# Fitting a minibinder to a phage tail assembly protein

Our target is a phage tail assembly protein from Pseudomonadota, or possibly one domain of it.

Here is its sequence: MTEPTKVMLDTPIQRGKTEITEITLTKPQSGALRGVKLADLLEMDYSAVATVLPRVSTPSLTPQEISEMDPADFTQLAGGIVSFLLPKSALESRPV

And here is our starting design, an 82-residue helical minibinder: SAAEAARIRFIVETMGRAANRVYDELKAGRSSETRPQVILKLKVNADFLEILKRYLHGRNRELYNLTASVIRTINAQIRDLQ

Predicted complex (target, then binder):
């Protein structure tokens, strides 16, 4: 089961005529985590997050865009990835 | 279950260590991150730990207490930096 997480960017990313203001993160499949340690993601390590972000973001972020983005936006996106690492039962137990 | 408890313990301990590290590095002047970036990271960690703490209430007293202790430390770190 995957539930997308939407992150509004404080600083929009420019792609030619297009301006990206929102990133949708989808729950990573096992292949999306290939080559990345779980602990590094939980620590929001730059290299770990930058490796996973292109694999789970829509639109898919490029390494260049990740390296140049607003640090606050990067941290929010990292938090979005971390949220997928929490046990599903813990997320579902929140009050309705 | 024992597997779920082990996973939650790993997450709580890893987030606690990460928070202590970024806080200590900032205080020592060794951080490559700015004060606002560190505060944001600490808040994100605390928010996730609050979710875990609420889930653990009535389910695992030892992990609930550990999680609550880590949250208290992180909240103190946030207050110190603000």
């Amino acid at each position: 089961m995957t539930e997308p997480t939407k992150v509004m960017l404080d600083t929009p990313i420019q792609r030619g005529k297009t301006e990206i203001t929102e990133i949708t993160l989808t729950k990573p499949q096992s292949g999306a985590l290939r080559g990345v340690k779980l602990a590094d993601l939980l620590e929001m390590d730059y290299s770990a997050v930058a490796t996973v972000l292109p694999r789970v973001s829509t639109p898919s972020l490029t390494p260049q865009e990740i390296s140049e983005m607003d640090p606050a936006d990067f941290t929010q996106l990292a938090g979005g990835i971390v949220s997928f690492l929490l046990p599903k039962s813990a997320l579902e137990s929140r009050p309705v | 279950s024992a597997a779920e408890a082990a996973r939650i313990r790993f997450i709580v301990e890893t987030m606690g260590r990460a928070a202590n590290r970024v806080y200590d590095e900032l205080k020592a002047g060794r951080s490559s991150e700015t004060r606002p970036q560190v505060i944001l990271k600490l808040k994100v960690n605390a928010d996730f730990l609050e979710i875990l703490k609420r889930y653990l209430h009535g389910r695992n007293r030892e992990l609930y207490n550990l999680t609550a202790s880590v949250i208290r430390t992180i909240n103190a770190q946030i207050r110190d930096l603000q």

Let's look at the site. The binder's first helix lies against target Leu38, Ala39, Leu42 and Glu43. Its second helix covers target Met44 and a helical surface running from Pro71 to Ser83. Both reach the target loop around Leu86 and Pro87.

All the structures and outcomes I describe are computed predictions, plausible but untested by measurement. Each step mutates the best design so far, which I call the incumbent.

## Around the target's Leu86 and Leu42

We begin with binder Arg7 to Phe. The way I see it, this mutation is a predicted loss for binding. The arginine, on the first helix, hydrogen bonds to the backbone of target Leu85. The ring cannot make that bond and only grazes target Leu38 and Leu85, which seems a poor trade.

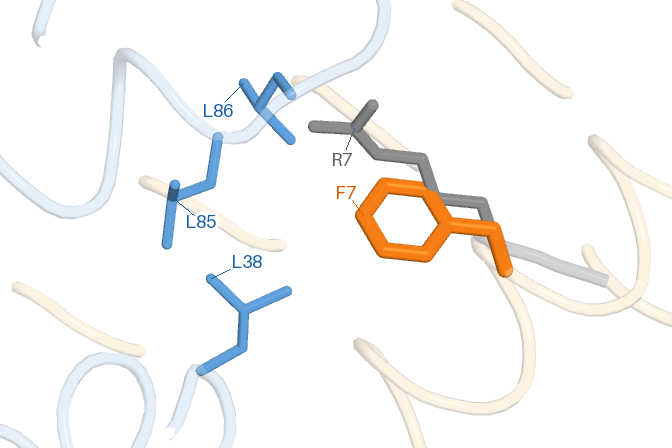
Binder Arg7 to Phe beside target Leu38, Leu85 and Leu86, with the old side chain gray, the new one orange and the target residues blue. Only one of the repeated predictions is pictured each time, with dashes for its possible hydrogen bonds; some don't hold up in repeat predictions, and the text doesn't count them.

Next, on the second helix, comes Leu52 to Met. This variant's predicted affinity falls sharply. Leucine brushes target Leu86, Pro87 and Ala90, whereas methionine settles against Pro87, and neighboring binder Ile51 leaves target Leu91. Those small shifts hardly explain so large a drop.

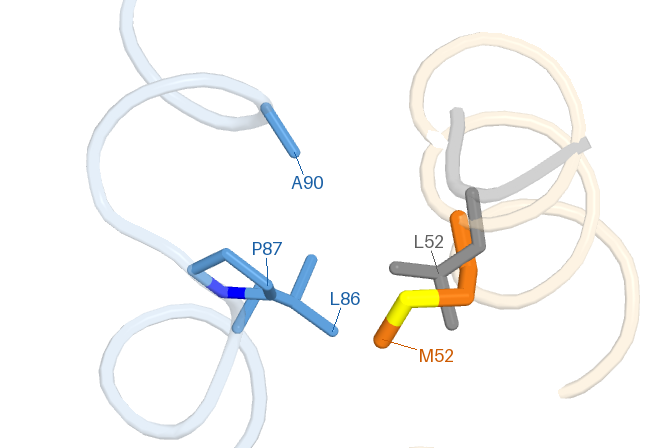
Binder Leu52 to Met, with target Leu86, Pro87 and Ala90.

Suppose the binder acquires Met15 to Trp, on the first helix. We expect a far less stable complex. Methionine makes only glancing contact with target Leu42, Val82 and Leu86, while tryptophan presses on them all and hydrogen bonds to the Leu42 backbone. Binder Ile51 again loses target Leu91. Perhaps the bulky ring strains the fit despite its added contacts.

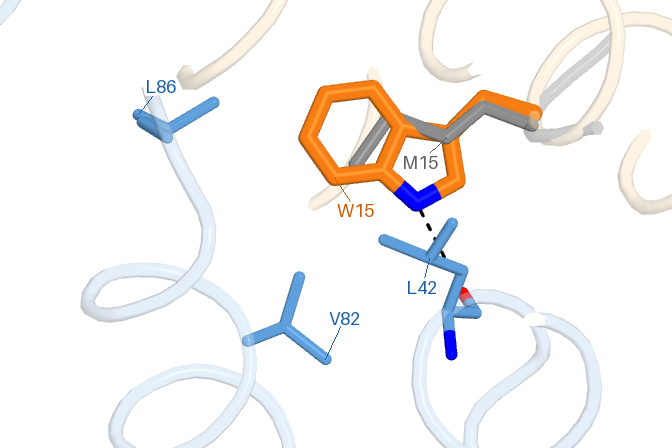
Binder Met15 to Trp, with target Leu42, Val82 and Leu86.

## The target's Glu43 and the binder's third helix

Take the binder with Arg21 to Tyr: a much weaker predicted hit than the incumbent. This first-helix arginine forms a salt bridge with target Glu43, which neutral tyrosine cannot supply. That is a plausible cause, though the variant cannot be placed reliably on the target.

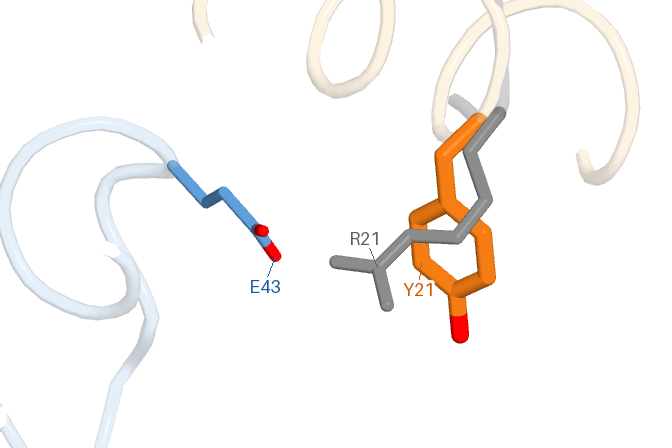
Binder Arg21 to Tyr near target Glu43, with the variant laid onto the earlier design's pose.

The Gln77 to Met variant, set against the incumbent, is predicted to bind more strongly. Neither side chain makes lasting contact with the target from this third-helix position, so the contacts offer no explanation. Methionine might help the binder's own fold. We carry Met77 forward.

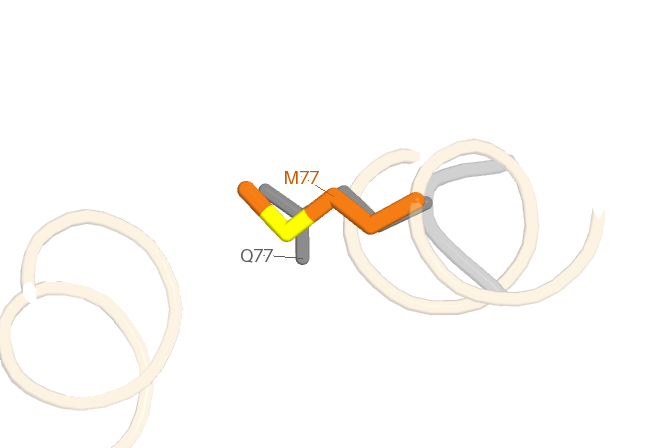
Binder Gln77 to Met, with no target residue close enough to be drawn.

## Across the binder's first and second helices

Our next step is Leu40 to Phe, on the second helix. As I read the prediction, it is a large loss for binding. Both side chains rest on target Ala72 and Thr75. The ring finds no new partner, but the size of the penalty is unexplained.

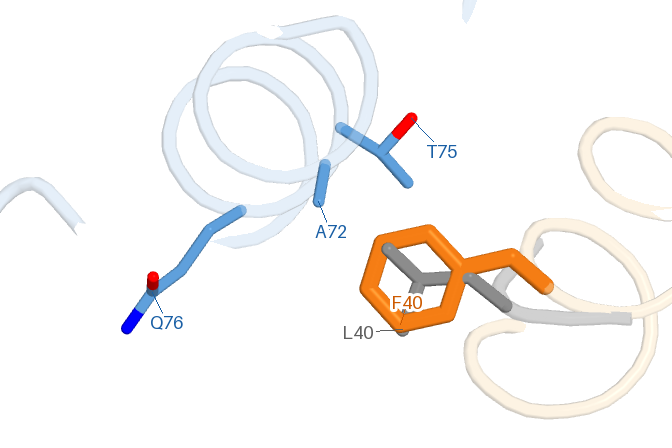
Binder Leu40 to Phe, with target Ala72, Thr75 and Gln76.

Now consider Met15 to Ile. The variant's computed affinity decreases steeply. Isoleucine keeps only a light touch on target Leu42. Although binder Ile51 gains target Ala90, binder Glu4 loses its hydrogen bond to target Ser89, and binder Arg7 comes off target Pro87. A shorter, branched side chain may fit less well than flexible methionine.

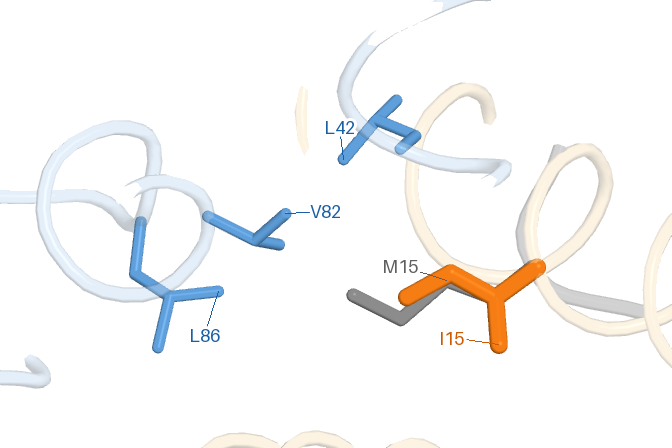
Binder Met15 to Ile, with target Leu42, Val82 and Leu86.

Assuming the binder takes Ile51 to Met, on the second helix, the modelled complex will be much less stable. In this incumbent, isoleucine leans on target Arg94, whereas methionine turns to target Ser83 and Leu86. Meanwhile binder Glu4 and Arg7 lose their hydrogen bonds to the target, so the cost may lie on the neighboring helix.

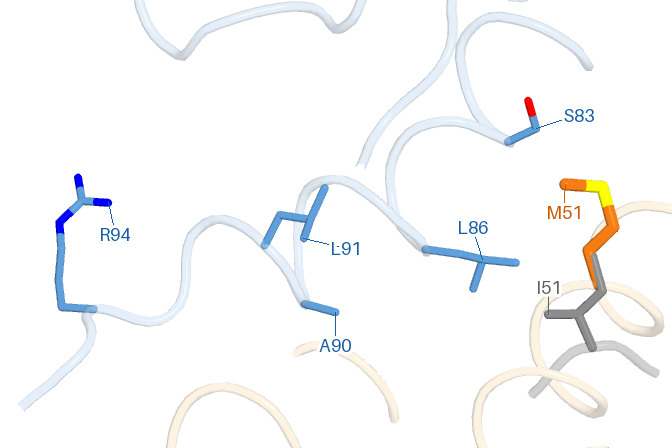
Binder Ile51 to Met, with target Ser83, Leu86, Ala90, Leu91 and Arg94.

Here is a binder with both Arg7 to Val and Met15 to Leu: by prediction, a far weaker hit than the incumbent. Valine gives up the bond to the target Leu85 backbone and scarcely reaches target Pro87, while leucine sits against target Leu42. I suspect the lost bond, but this step cannot separate the mutations.

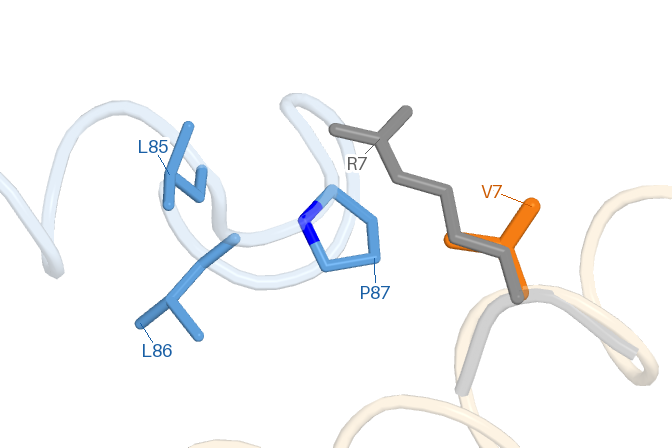
Binder Arg7 to Val, with target Leu85, Leu86 and Pro87.

## Between the target's Met44 and Lys88

Set against the incumbent, the Phe48 to Leu variant is a stronger binder in the model. The second-helix phenylalanine spans target Gly79, Val82, Ser83 and Leu86. Leucine keeps Val82 and Ser83, and binder Met15 now nestles against target Leu42. A smaller hydrophobic side chain may let the helices seat more comfortably. Leu48 joins Met77 in the incumbent.

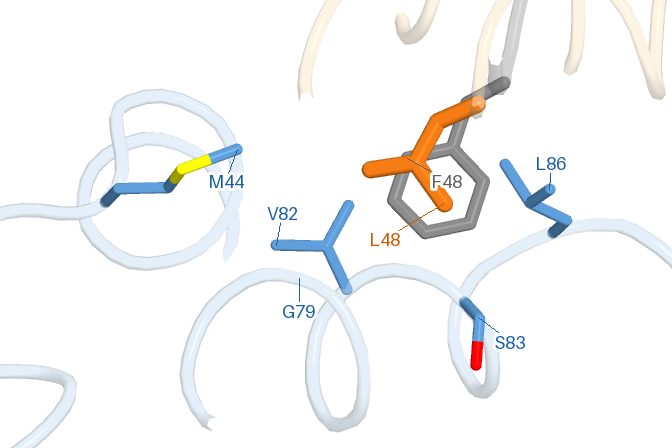
Binder Phe48 to Leu, with target Met44, Gly79, Val82, Ser83 and Leu86.

On the same helix, we pair Asn45 to Trp with Ile51 to Glu. To my eye, this is a predicted gain for binding. Asparagine only skims target Met44, but tryptophan lies across target Glu43 and Met44 and hydrogen bonds to the Leu42 backbone. Glutamate trades isoleucine's packing on target Leu86, Ala90 and Arg94 for a hydrogen bond to Ser83 and a salt bridge with Lys88. Both look chemically well matched, though neither can be credited alone. We keep both.

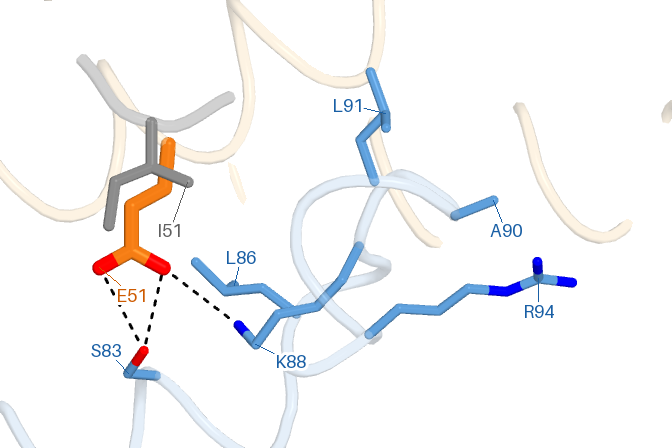
Binder Ile51 to Glu, with target residues including Ser83, Leu86, Lys88 and Arg94.

With Leu52 to Tyr, the binder's expected affinity decreases. Tyrosine retains leucine's contact with target Pro87, adds Leu86 and hydrogen bonds to the Leu85 backbone. However, binder Ile11 and Leu48 lose target Leu86, and binder Glu51 loses its bond to target Ser83. The ring seems to make room at its neighbors' expense.

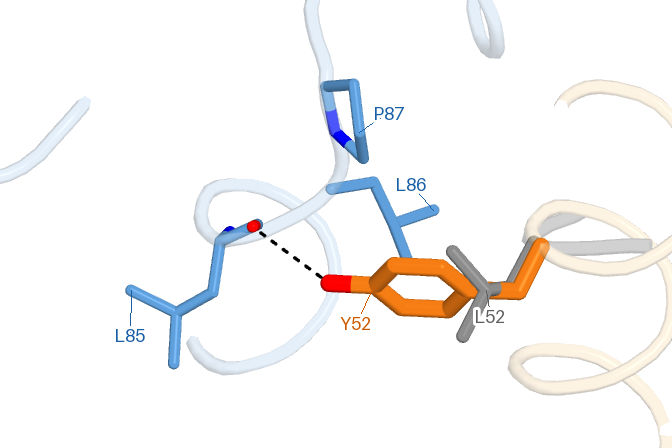
Binder Leu52 to Tyr, with target Leu85, Leu86 and Pro87.

If the binder acquires Ile11 to Trp and Trp45 to Lys, the complex is predicted to be far less stable. The new first-helix tryptophan adds target Val82 to isoleucine's partners, Leu42 and Leu86. Lysine keeps the bond to the target Leu42 backbone but loses the packing on Glu43 and Met44, and binder Glu51 lets go of target Ser83. Crowding, lost ring packing or both could be responsible.

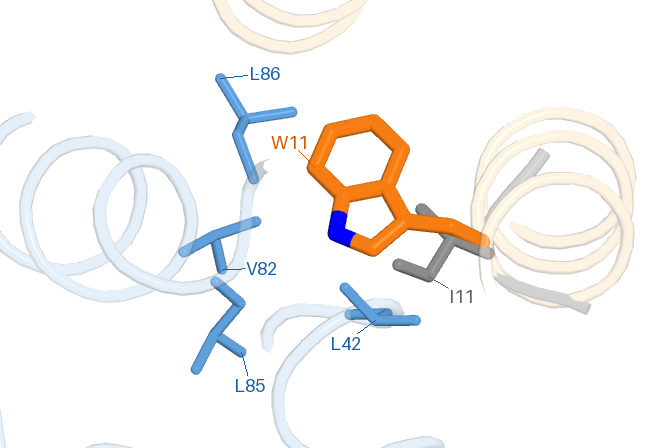
Binder Ile11 to Trp, with target Leu42, Val82, Leu85 and Leu86.

## Along the binder's second helix

We return to the binder with Leu40 to Phe: this time a comparable predicted hit, so the incumbent stays. The ring keeps target Ala72 and Thr75 and also reaches Gln76. Binder Arg7 regains its bond to target Leu85, but binder Glu51 comes near the like charge of target Glu92. These effects may cancel. Notice that the same mutation was costly earlier, so the surrounding sequence appears to matter.

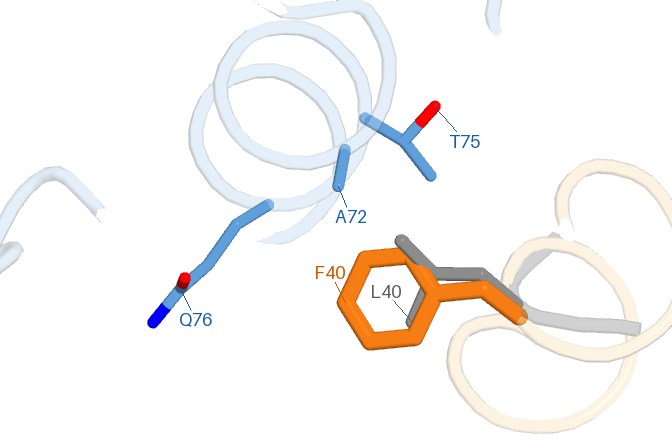
Binder Leu40 to Phe, with target Ala72, Thr75 and Gln76.

The variant carrying Lys41 to Arg and Arg54 to Ala, compared with the incumbent, is modelled as a roughly equivalent binder. The new arginine keeps lysine's contact with target Met44 and hydrogen bonds to the Glu43 backbone, while alanine gives up a salt bridge with target Glu92. One may offset the other, and neither is kept.

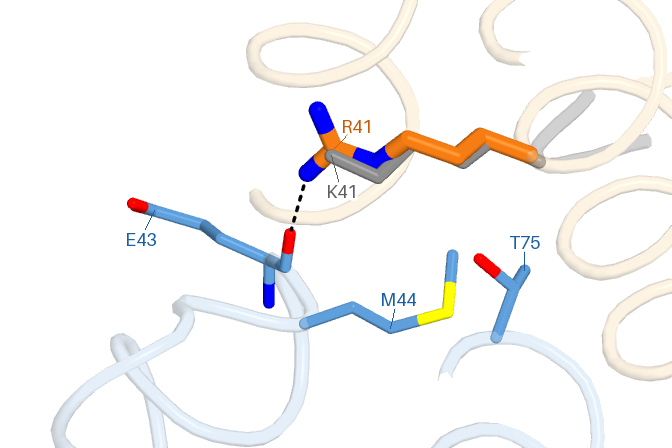
Binder Lys41 to Arg, with target Glu43, Met44 and Thr75.

Then we try Leu40 to His. The way I see it, this is a non-event for predicted binding. Histidine holds target Ala72 and Thr75 and adds packing and a hydrogen bond with Gln76. That bond may merely repay the cost of taking a polar ring out of water. Leu40 stays.

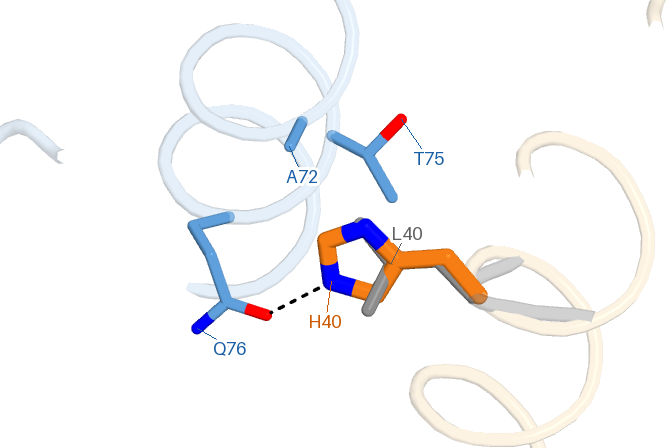
Binder Leu40 to His, with target Ala72, Thr75 and Gln76.

## The whole interface

Our best design carries Asn45 to Trp, Phe48 to Leu, Ile51 to Glu and Gln77 to Met. It is predicted to bind far better than the starting design, with a confidently modelled interface.

Here is its sequence: SAAEAARIRFIVETMGRAANRVYDELKAGRSSETRPQVILKLKVWADLLEELKRYLHGRNRELYNLTASVIRTINAMIRDLQ

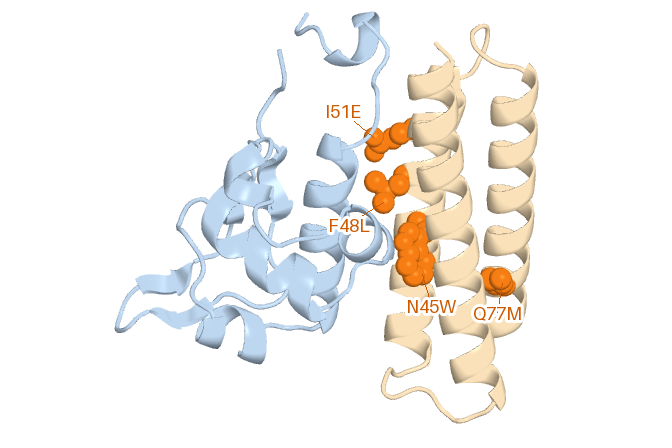
The whole final complex, with the target pale blue, the binder pale orange and the side chains that differ from the start as orange spheres.

So what does this target want? The predictions favor a hydrophobic center, with binder Phe10, Ile11, Thr14 and flexible Met15 around target Leu42. They favor moderately sized leucines at binder positions 48 and 52, facing the target surface from Val82 to Pro87, and methionine at binder position 77, away from the interface.

Around that center, they favor complementary charge, notably binder Arg21 opposite target Glu43. Binder Trp45 over target Met44 and binder Glu51 beside target Ser83 and Lys88 are favored as a pair. In this background, binder position 40 accepts leucine, phenylalanine or histidine.

The predictions argue against hydrophobic replacements for binder Arg7, against giving up Arg21 or Met15, and against methionine at binder position 51 or longer side chains at 52. Above all, they favor side chains that fit alongside their neighbors over bulk that simply touches more of the target.